The starting design was an 80-residue minibinder with two helices and four strands, and it had no well-defined seat on its target, the human UPF0696 protein C11orf68. Every structure and binding effect described here was computed, and none was measured.

Target sequence: EDGFTAEHLAAEAMAADMDPWLVFDARTTPATELDAWLAKYPPSQVTRYGDPGSPNSEPVGWIAVYGQGYSPNSGDVQGLQAAWEALQTSGRPITPGTLRQLAITHHVLSGKWLMHLAPGFKLDHAWAGIARAVVEGQLQVAKVSPRAKEGGRQVICVYTDDFTDRLGVLEADSAIRAAGIKCLLTYKPDVYTYLGIYRANRWHLCPTLYESRFQLGGSARGSRVLDRANNVELT

Starting binder: SETIEVTVTEETSPEEVAEEIVKALEEGAEKVRLTAYGREAIERALEAIIIVAKRLGYRITVTIEKEDGKTIITISLEKE

Computed backbone of the complex, before any changes:
Amino acid sequence: EDGFTAEHLAAEAMAADMDPWLVFDARTTPATELDAWLAKYPPSQVTRYGDPGSPNSEPVGWIAVYGQGYSPNSGDVQGLQAAWEALQTSGRPITPGTLRQLAITHHVLSGKWLMHLAPGFKLDHAWAGIARAVVEGQLQVAKVSPRAKEGGRQVICVYTDDFTDRLGVLEADSAIRAAGIKCLLTYKPDVYTYLGIYRANRWHLCPTLYESRFQLGGSARGSRVLDRANNVELT
Amino acid sequence: SETIEVTVTEETSPEEVAEEIVKALEEGAEKVRLTAYGREAIERALEAIIIVAKRLGYRITVTIEKEDGKTIITISLEKE
């Protein structure tokens, strides 16, 4: 029952990253083909391991949409991980500023807005809206997890280039809201993901930098965003 | 209202703007309004706001709007 320890979760994440992805790549595929692709591969029906009756016959780690402007650049992840290992054995204090500086030094600056939704119409509708926003150029890249055999919520990740660029992160939040998304969003820099730092960690770090809550009629963005590191609420 | 106006540019020091904001609030200003045009100026304005928030030690509310192609950033205090 506690079979989903940190070790098990890390192994499953690694396996998903290494299994095939279903990708709509706007750089090589006409935008007019998007609706058919979305209809063929709704995330609530694409199964992690290719179950009978699903649209996929092989394992699928992630379903992704790449925008016209997507340029993959993970930065110096190996250097980041090596520096992190050295810091852990150095006795030096580890703070949010430490992680920020590591990310800057090694150019691992990407991050993502996250939303968790149960399988079904709401998930598929949200994904379709995000996918269209990516193809139309309001967002750059997004992915969604396939349906797991044990059930549970699936995750949509909407990426941004630079978590230190507060305006860019806020613009992505606005684009997500414009696509009709009303659920809670949380923002996590990729540096925390690459280093395996989750909510429960021994340094009491908070990997979530921002929370976004939908706000009807209040702001032009359609949301309230809390900067959790600096205790600033944007409206 | 009694609002202090500050213009932020690409050459503005966020540290100096933050000190100006803190001084204005200590002297009784109810709102501080920053005007910025362009991505670099806006980033500097937001950096100044972070400095102010850390210096004051409590949550502040920031409203961001566009007016005549410029970004208007309003800081309001919210006391605990």
């Amino acid at each position: 029952e506690d079979g989903f320890t940190a070790e098990h979760l890390a192994a499953e994440a690694m396996a998903a990253d290494m299994d095939p992805w279903l990708v709509f790549d706007a750089r090589t595929t006409p935008a007019t083909e998007l609706d058919a692709w979305l209809a063929k591969y709704p995330p609530s029906q694409v199964t992690r391991y290719g179950d009978p009756g699903s649209p996929n016959s092989e394992p699928v780690g992630w379903i992704a949409v790449y925008g016209q402007g997507y340029s993959p650049n993970s930065g110096d992840v190996q250097g980041l991980q090596a520096a992190w290992e050295a810091l852990q054995t150095s006795g030096r204090p580890i703070t949010p500023g430490t992680l920020r500086q590591l990310a800057i030094t090694h150019h691992v600056l990407s991050g993502k807005w996250l939303m968790h939704l149960a399988p079904g119409f709401k998930l598929d509708h949200a994904w379709a809206g995000i996918a269209r926003a990516v193809v139309e150029g309001q967002l750059q890249v997004a992915k969604v997890s396939p349906r797991a055999k044990e059930g549970g919520r699936q995750v949509i990740c909407v990426y941004t280039d630079d978590f230190t660029d507060r305006l860019g992160v806020l613009e992505a939040d606005s684009a997500i809201r414009a696509a009709g998304i009303k659920c809670l969003l949380t923002y996590k820099p990729d540096v925390y993901t690459y280093l395996g730092i989750y909510r429960a960690n021994r340094w009491h770090l908070c990997p979530t930098l921002y929370e976004s809550r939908f706000q009807l009629g209040g702001s032009a963005r359609g949301s309230r965003v809390l900067d959790r590191a600096n205790n600033v609420e944007l409206t | 209202s009694e609002t202090i106006e500050v213009t932020v540019t690409e050459e503005t020091s966020p540290e100096e703007v933050a000190e100006e904001i803190v001084k204005a609030l200590e002297e009784g200003a109810e709102k501080v309004r920053l005007t910025a045009y362009g991505r670099e100026a806006i980033e500097r304005a937001l950096e100044a706001i972070i400095i102010v928030a850390k210096r004051l030690g409590y949550r502040i509310t920031v409203t961001i709007e566009k007016e005549d192609g410029k970004t208007i950033i309003t800081i309001s205090l919210e006391k605990e």

Each mutant was made from the incumbent, the best design up to that point. Mutations always refer to the binder.

## Mutant 1: I60F, V62I, I73Y

What I60F, V62I and I73Y did to predicted binding was essentially nothing. The first two enlarged hydrophobic side chains on strand 3, and the third put a tyrosine on strand 4. The binder could not be placed reliably before or after, so there were no contacts to interpret. The starting design remained the incumbent.

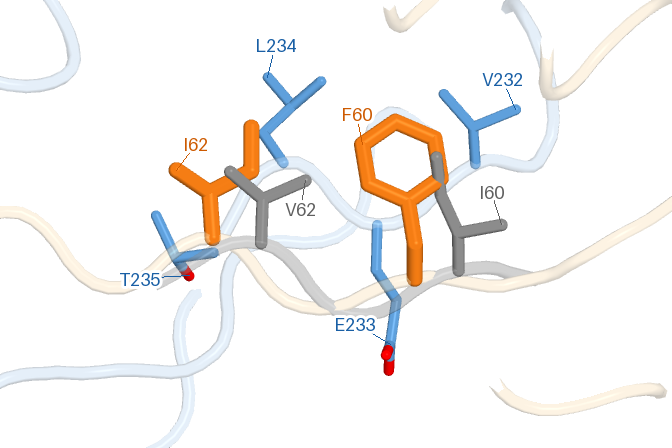
V62I and I60F near target V232, E233, L234 and T235, with the old binder overlaid on the new pose, old side chains in gray, new ones in orange and target residues in blue. The close-ups each come from a single predicted structure, whose polar contacts are dashed; only those that persist from model to model count as bonds in the text.

## Mutant 2: K66L, E67R, I73Y

With K66L, E67R and I73Y, binding was expected to stay just as poor. Strand 3 lost a positive charge at one position and had its charge reversed at the next, while strand 4 again received the tyrosine. The placement was still uncertain, and nothing was kept.

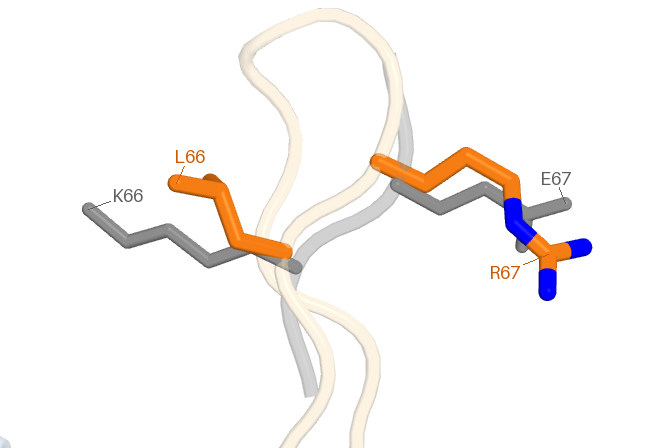
K66L and E67R, with the old binder overlaid on the new pose and no target residue near enough to draw.

## Mutant 3: I73Y

I73Y alone rendered the binder more potent, in prediction, than the starting design. It now had a definable position on the target, although Y73, on strand 4, made no lasting contact there. The contacts therefore did not explain the gain. Since both earlier mutants carried this tyrosine too, their other mutations apparently cancelled its benefit. I73Y became the incumbent.

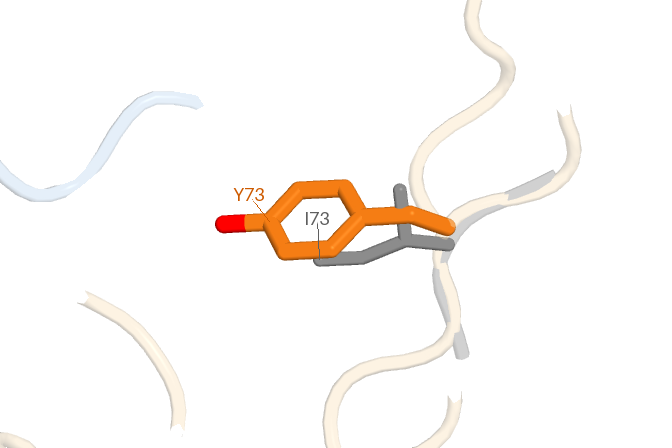
I73Y, with the old binder superposed on the new pose and no target residue within drawing range.

## Mutant 4: K54Y, T61V

The predicted effect of K54Y with T61V was to reduce binding. Binder K54, on helix 2, had made no persistent target contact, and T61, on strand 3, had only grazed target E233 and T235. Afterwards the binder had no dependable placement. Making two polar positions more hydrophobic may have disturbed a marginal docking, but neither mutation could be blamed individually. Both were dropped.

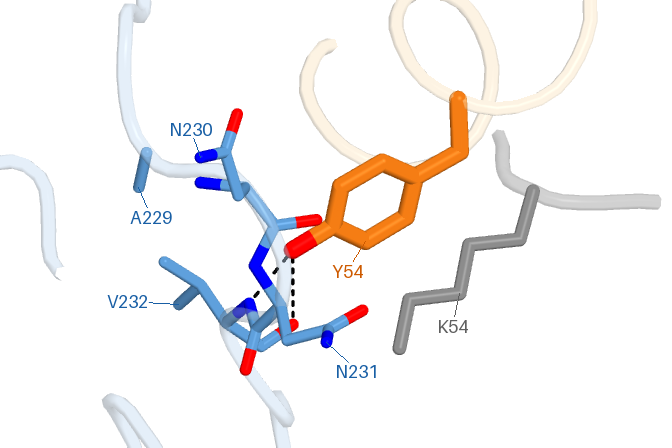
K54Y with target A229, N230, N231 and V232.

## Mutant 5: T71V

With T71V, modelled binding was compromised. Binder T71, on strand 4, had no regular partner on the target, yet exchanging its hydroxyl for a methyl left the docking uncertain. Threonine and valine are similar in shape and both suit strands, and the contacts offered no explanation. The threonine stayed.

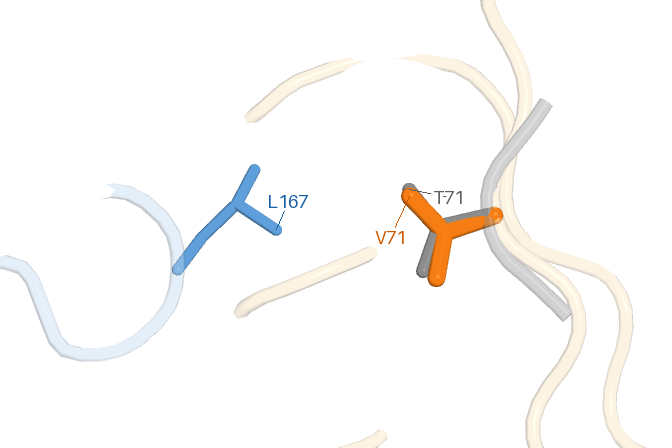
T71V and target L167, with the old binder overlaid on the new pose.

## Mutant 6: L46W, I51W, V52A

L46W, I51W and V52A, all on helix 2, made the design a far more potent binder in the predictions. Binder L46 had rested against target R166, and W46 kept that contact while also reaching target L234. An indole is broad enough to cover both an arginine side chain and a neighbouring leucine. Binder positions 51 and 52 had no sustained target contact before or after.

Elsewhere, binder E43 gained packing against target T164, binder E47 formed a salt bridge with target R100, and binder I64 met target L234. W46 was the most plausible cause, but it was not tested alone, and the other mutations could have shifted how the helix sat. All three passed into the new incumbent.

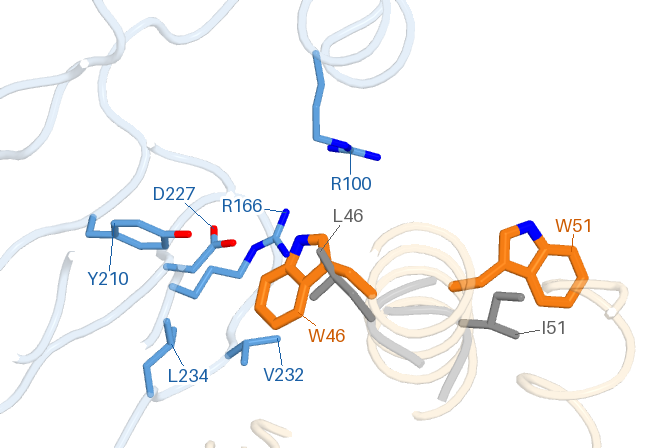
L46W and I51W with target R100, R166, Y210, D227, V232 and L234.

## Mutant 7: W51I, T61V

W51I and T61V did essentially nothing to computed binding. Binder position 51 stayed disengaged as isoleucine, and V61 brushed target E233 and T235 as lightly as the threonine had. Barring offsetting effects, this suggested that W51 had contributed little to the preceding gain. The incumbent was unchanged.

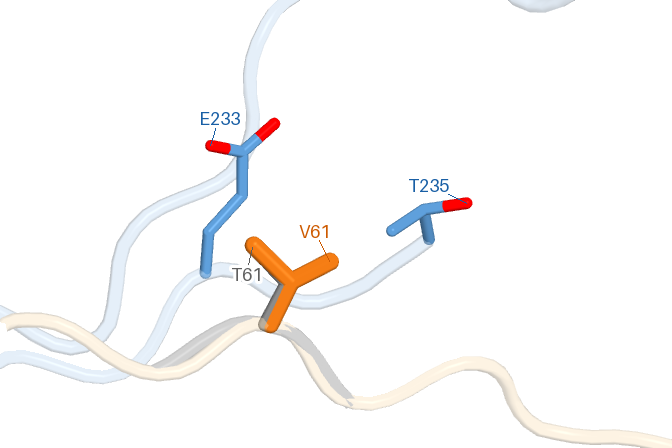
T61V beside target E233 and T235.

## Mutant 8: R39Y, A53E

With R39Y and A53E on helix 2, binding was predicted to be severely compromised. Binder R39 had packed against target I104, formed a salt bridge with target D162 and hydrogen-bonded to target T164. Binder A53 had lain just within reach of target N230 and V232. The mutant lost any reliable placement.

Tyrosine could not replace the arginine's charge pairing, and glutamate may have been too large and polar for the space by target V232. Either could have caused the loss, and both were discarded.

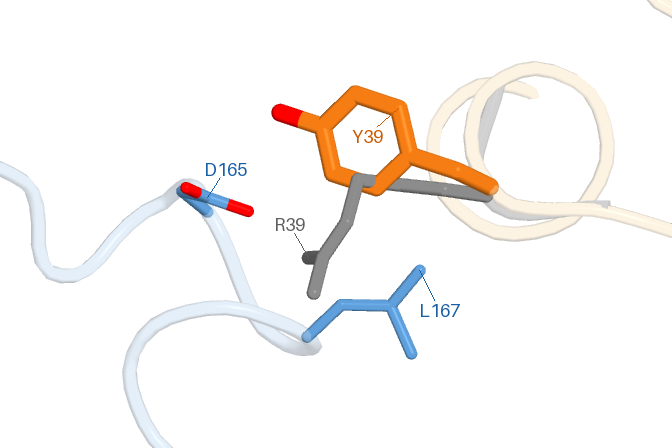
R39Y with target D165 and L167, the old binder superposed on the new pose.

## Mutant 9: E43F, I64L

E43F and I64L left the binder far less potent in the modelling. Binder E43, on helix 2, had formed salt bridges with target R100 and R166 and packed against target T164. Binder I64, on strand 3, had nestled among target R166, L167, L170 and L234, with a backbone hydrogen bond to target T235. No convincing docking survived.

Phenylalanine removed the counter-charge for the two arginines, a likely cost. Leucine, though the same size as isoleucine, branches differently and favors strands less, so it may have contributed. Neither was kept.

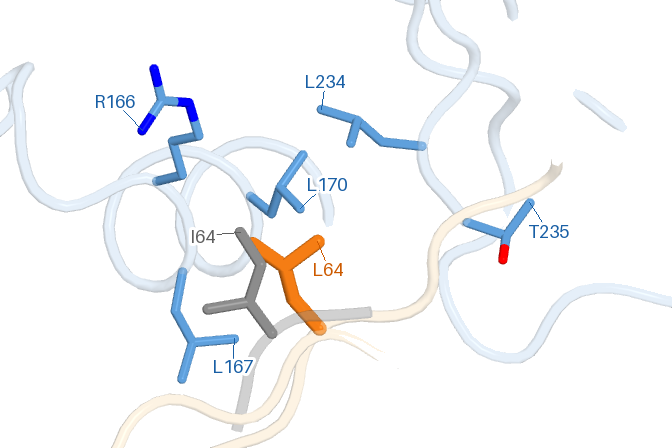
I64L with target R166, L167, L170, L234 and T235.

## Mutant 10: W51I, R59K, E78K

What W51I, R59K and E78K did to predicted binding was to reduce it. Binder position 51 again had no stable partner. The binder's loop residue R59 had packed against target L226 and N231 and hydrogen-bonded to the latter, despite the like charge of target R224 nearby. K59 held none of these contacts. At binder position 78, also in a loop, glutamate had paired with target R224, whereas lysine packed against and paired with target E233.

The backbone hydrogen bond from binder I60 to target N231 disappeared, as did binder E43's packing on target T164 and binder E47's salt bridge. Binder R39 also came near the like-charged target R100. New packing of binder E43 against target R100 and binder W46 against target D227 evidently did not compensate. The loop mutations probably shifted the whole interface, and the incumbent stood.

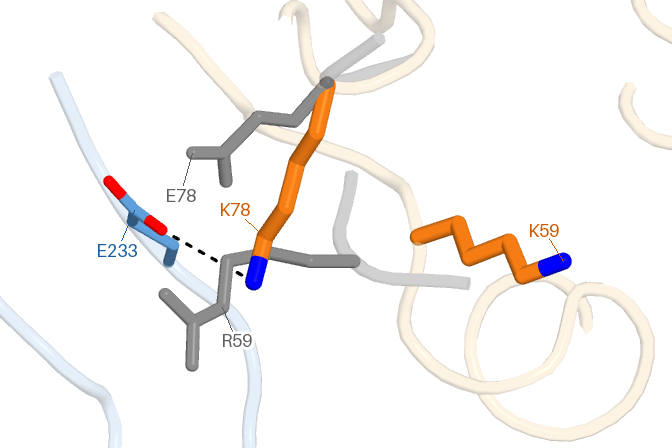
R59K and E78K with target E233, the old binder overlaid on the new pose.

## Mutant 11: W51I, K66R

With W51I and K66R, binding was expected to improve slightly. Binder position 51 remained uninvolved. On strand 3, K66 had only skimmed target L167, whereas R66 packed against it and formed a salt bridge with target D165. Arginine's longer reach and flat guanidinium plausibly suited an acid beside a leucine, although the mutation had not been made alone. This mutant became the incumbent.

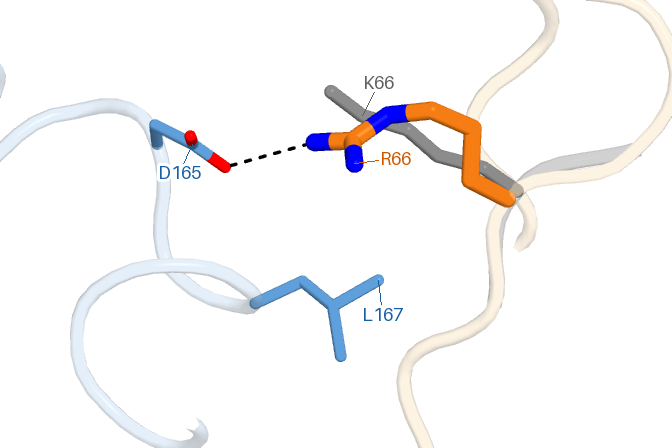
K66R beside target D165 and L167.

## Mutant 12: T61V, T63V

T61V and T63V left the binder about equally potent in prediction. Both strand 3 threonines had made only glancing contacts, while V61 now packed against target E233 and V63 against target T235. Those partners are polar, so the closer contact perhaps offered little hydrophobic reward. The threonines were retained.

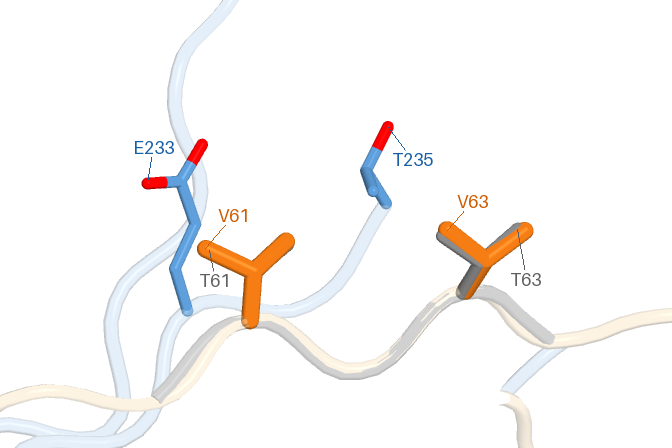
T61V and T63V with target E233 and T235.

## Mutant 13: E20R, T63V

E20R with T63V made essentially no difference to modelled binding. Binder position 20, on helix 1, engaged the target with neither charge, and V63 touched target T235 as faintly as T63 had. With the contacts so little altered, the result was unsurprising, and neither mutation was adopted.

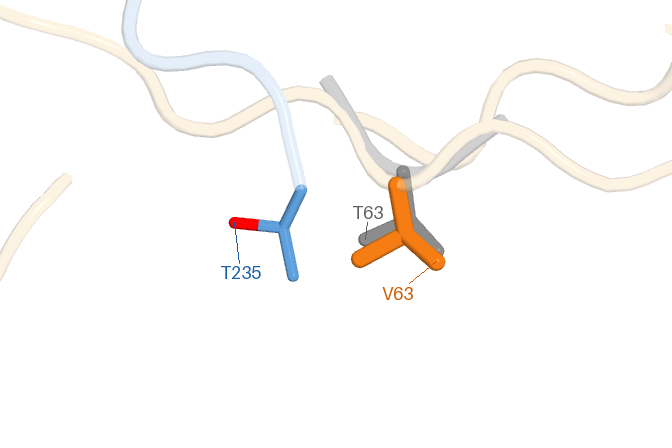
T63V beside target T235.

## Mutant 14: R66K

With the reversion R66K, predicted binding was practically untouched. The lysine gave up the salt bridge to target D165 and kept only a faint contact with target L167. This isolated change suggested that the arginine's extra contacts were worth little, in keeping with the small gain when it arrived. The incumbent kept R66.

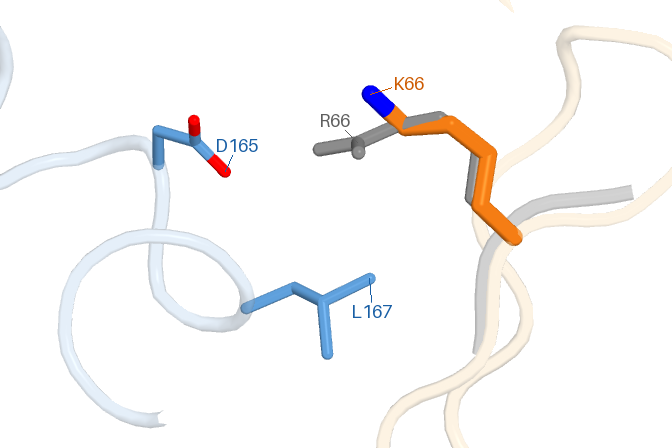
R66K with target D165 and L167.

## The resulting design

The best design was mutant 11, carrying L46W, V52A, K66R and I73Y relative to the start. It had a confidently modelled interface and was predicted to bind far better than the starting design.

Final binder: SETIEVTVTEETSPEEVAEEIVKALEEGAEKVRLTAYGREAIERAWEAIIIAAKRLGYRITVTIEREDGKTIYTISLEKE

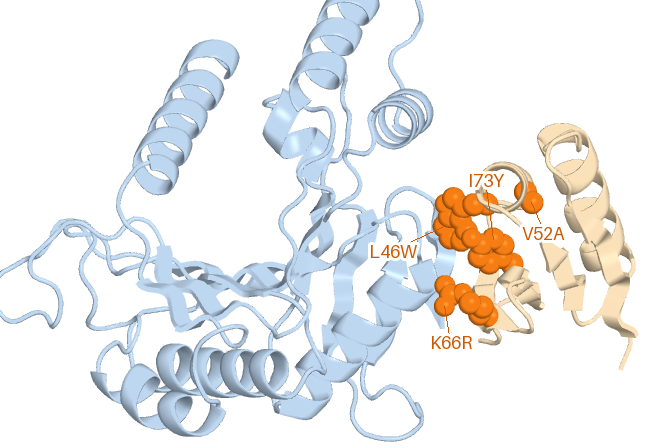
The whole final complex, with the target in pale blue, the binder in pale orange and side chains that differ from the start as orange spheres.

## What this target wanted

The predictions favored a binder that paired its strand 3 with the target's terminal strand, through backbone hydrogen bonds from binder I60, V62 and I64 to target E233 and T235. These positions carried branched hydrophobic side chains, with I60 and V62 against target V232 and I64 against target R166, L167 and L234.

On helix 2, the favored arrangement was an arginine at 39 for target D162 and T164, a glutamate at 43 for target R100 and R166, and a large aromatic at 46 over target R166 and L234. Binder I50 added packing against target N230, and binder R59 and E78 held the region around target R224, L226 and N231. Tyrosine at binder position 73, the only substitution predicted to help when made alone, hydrogen-bonded to target R166 in the final model.

Binder positions 20, 51, 61 and 63 appeared tolerant once the interface was established, and either lysine or arginine served at 66. The predictions disfavored mutants that replaced binder R39, E43 and I64, or R59 and E78, though all of those losses came from combined mutations. They also disfavored T71V and the K54Y and T61V pair in the early design, so having little target contact did not make a position safe to change.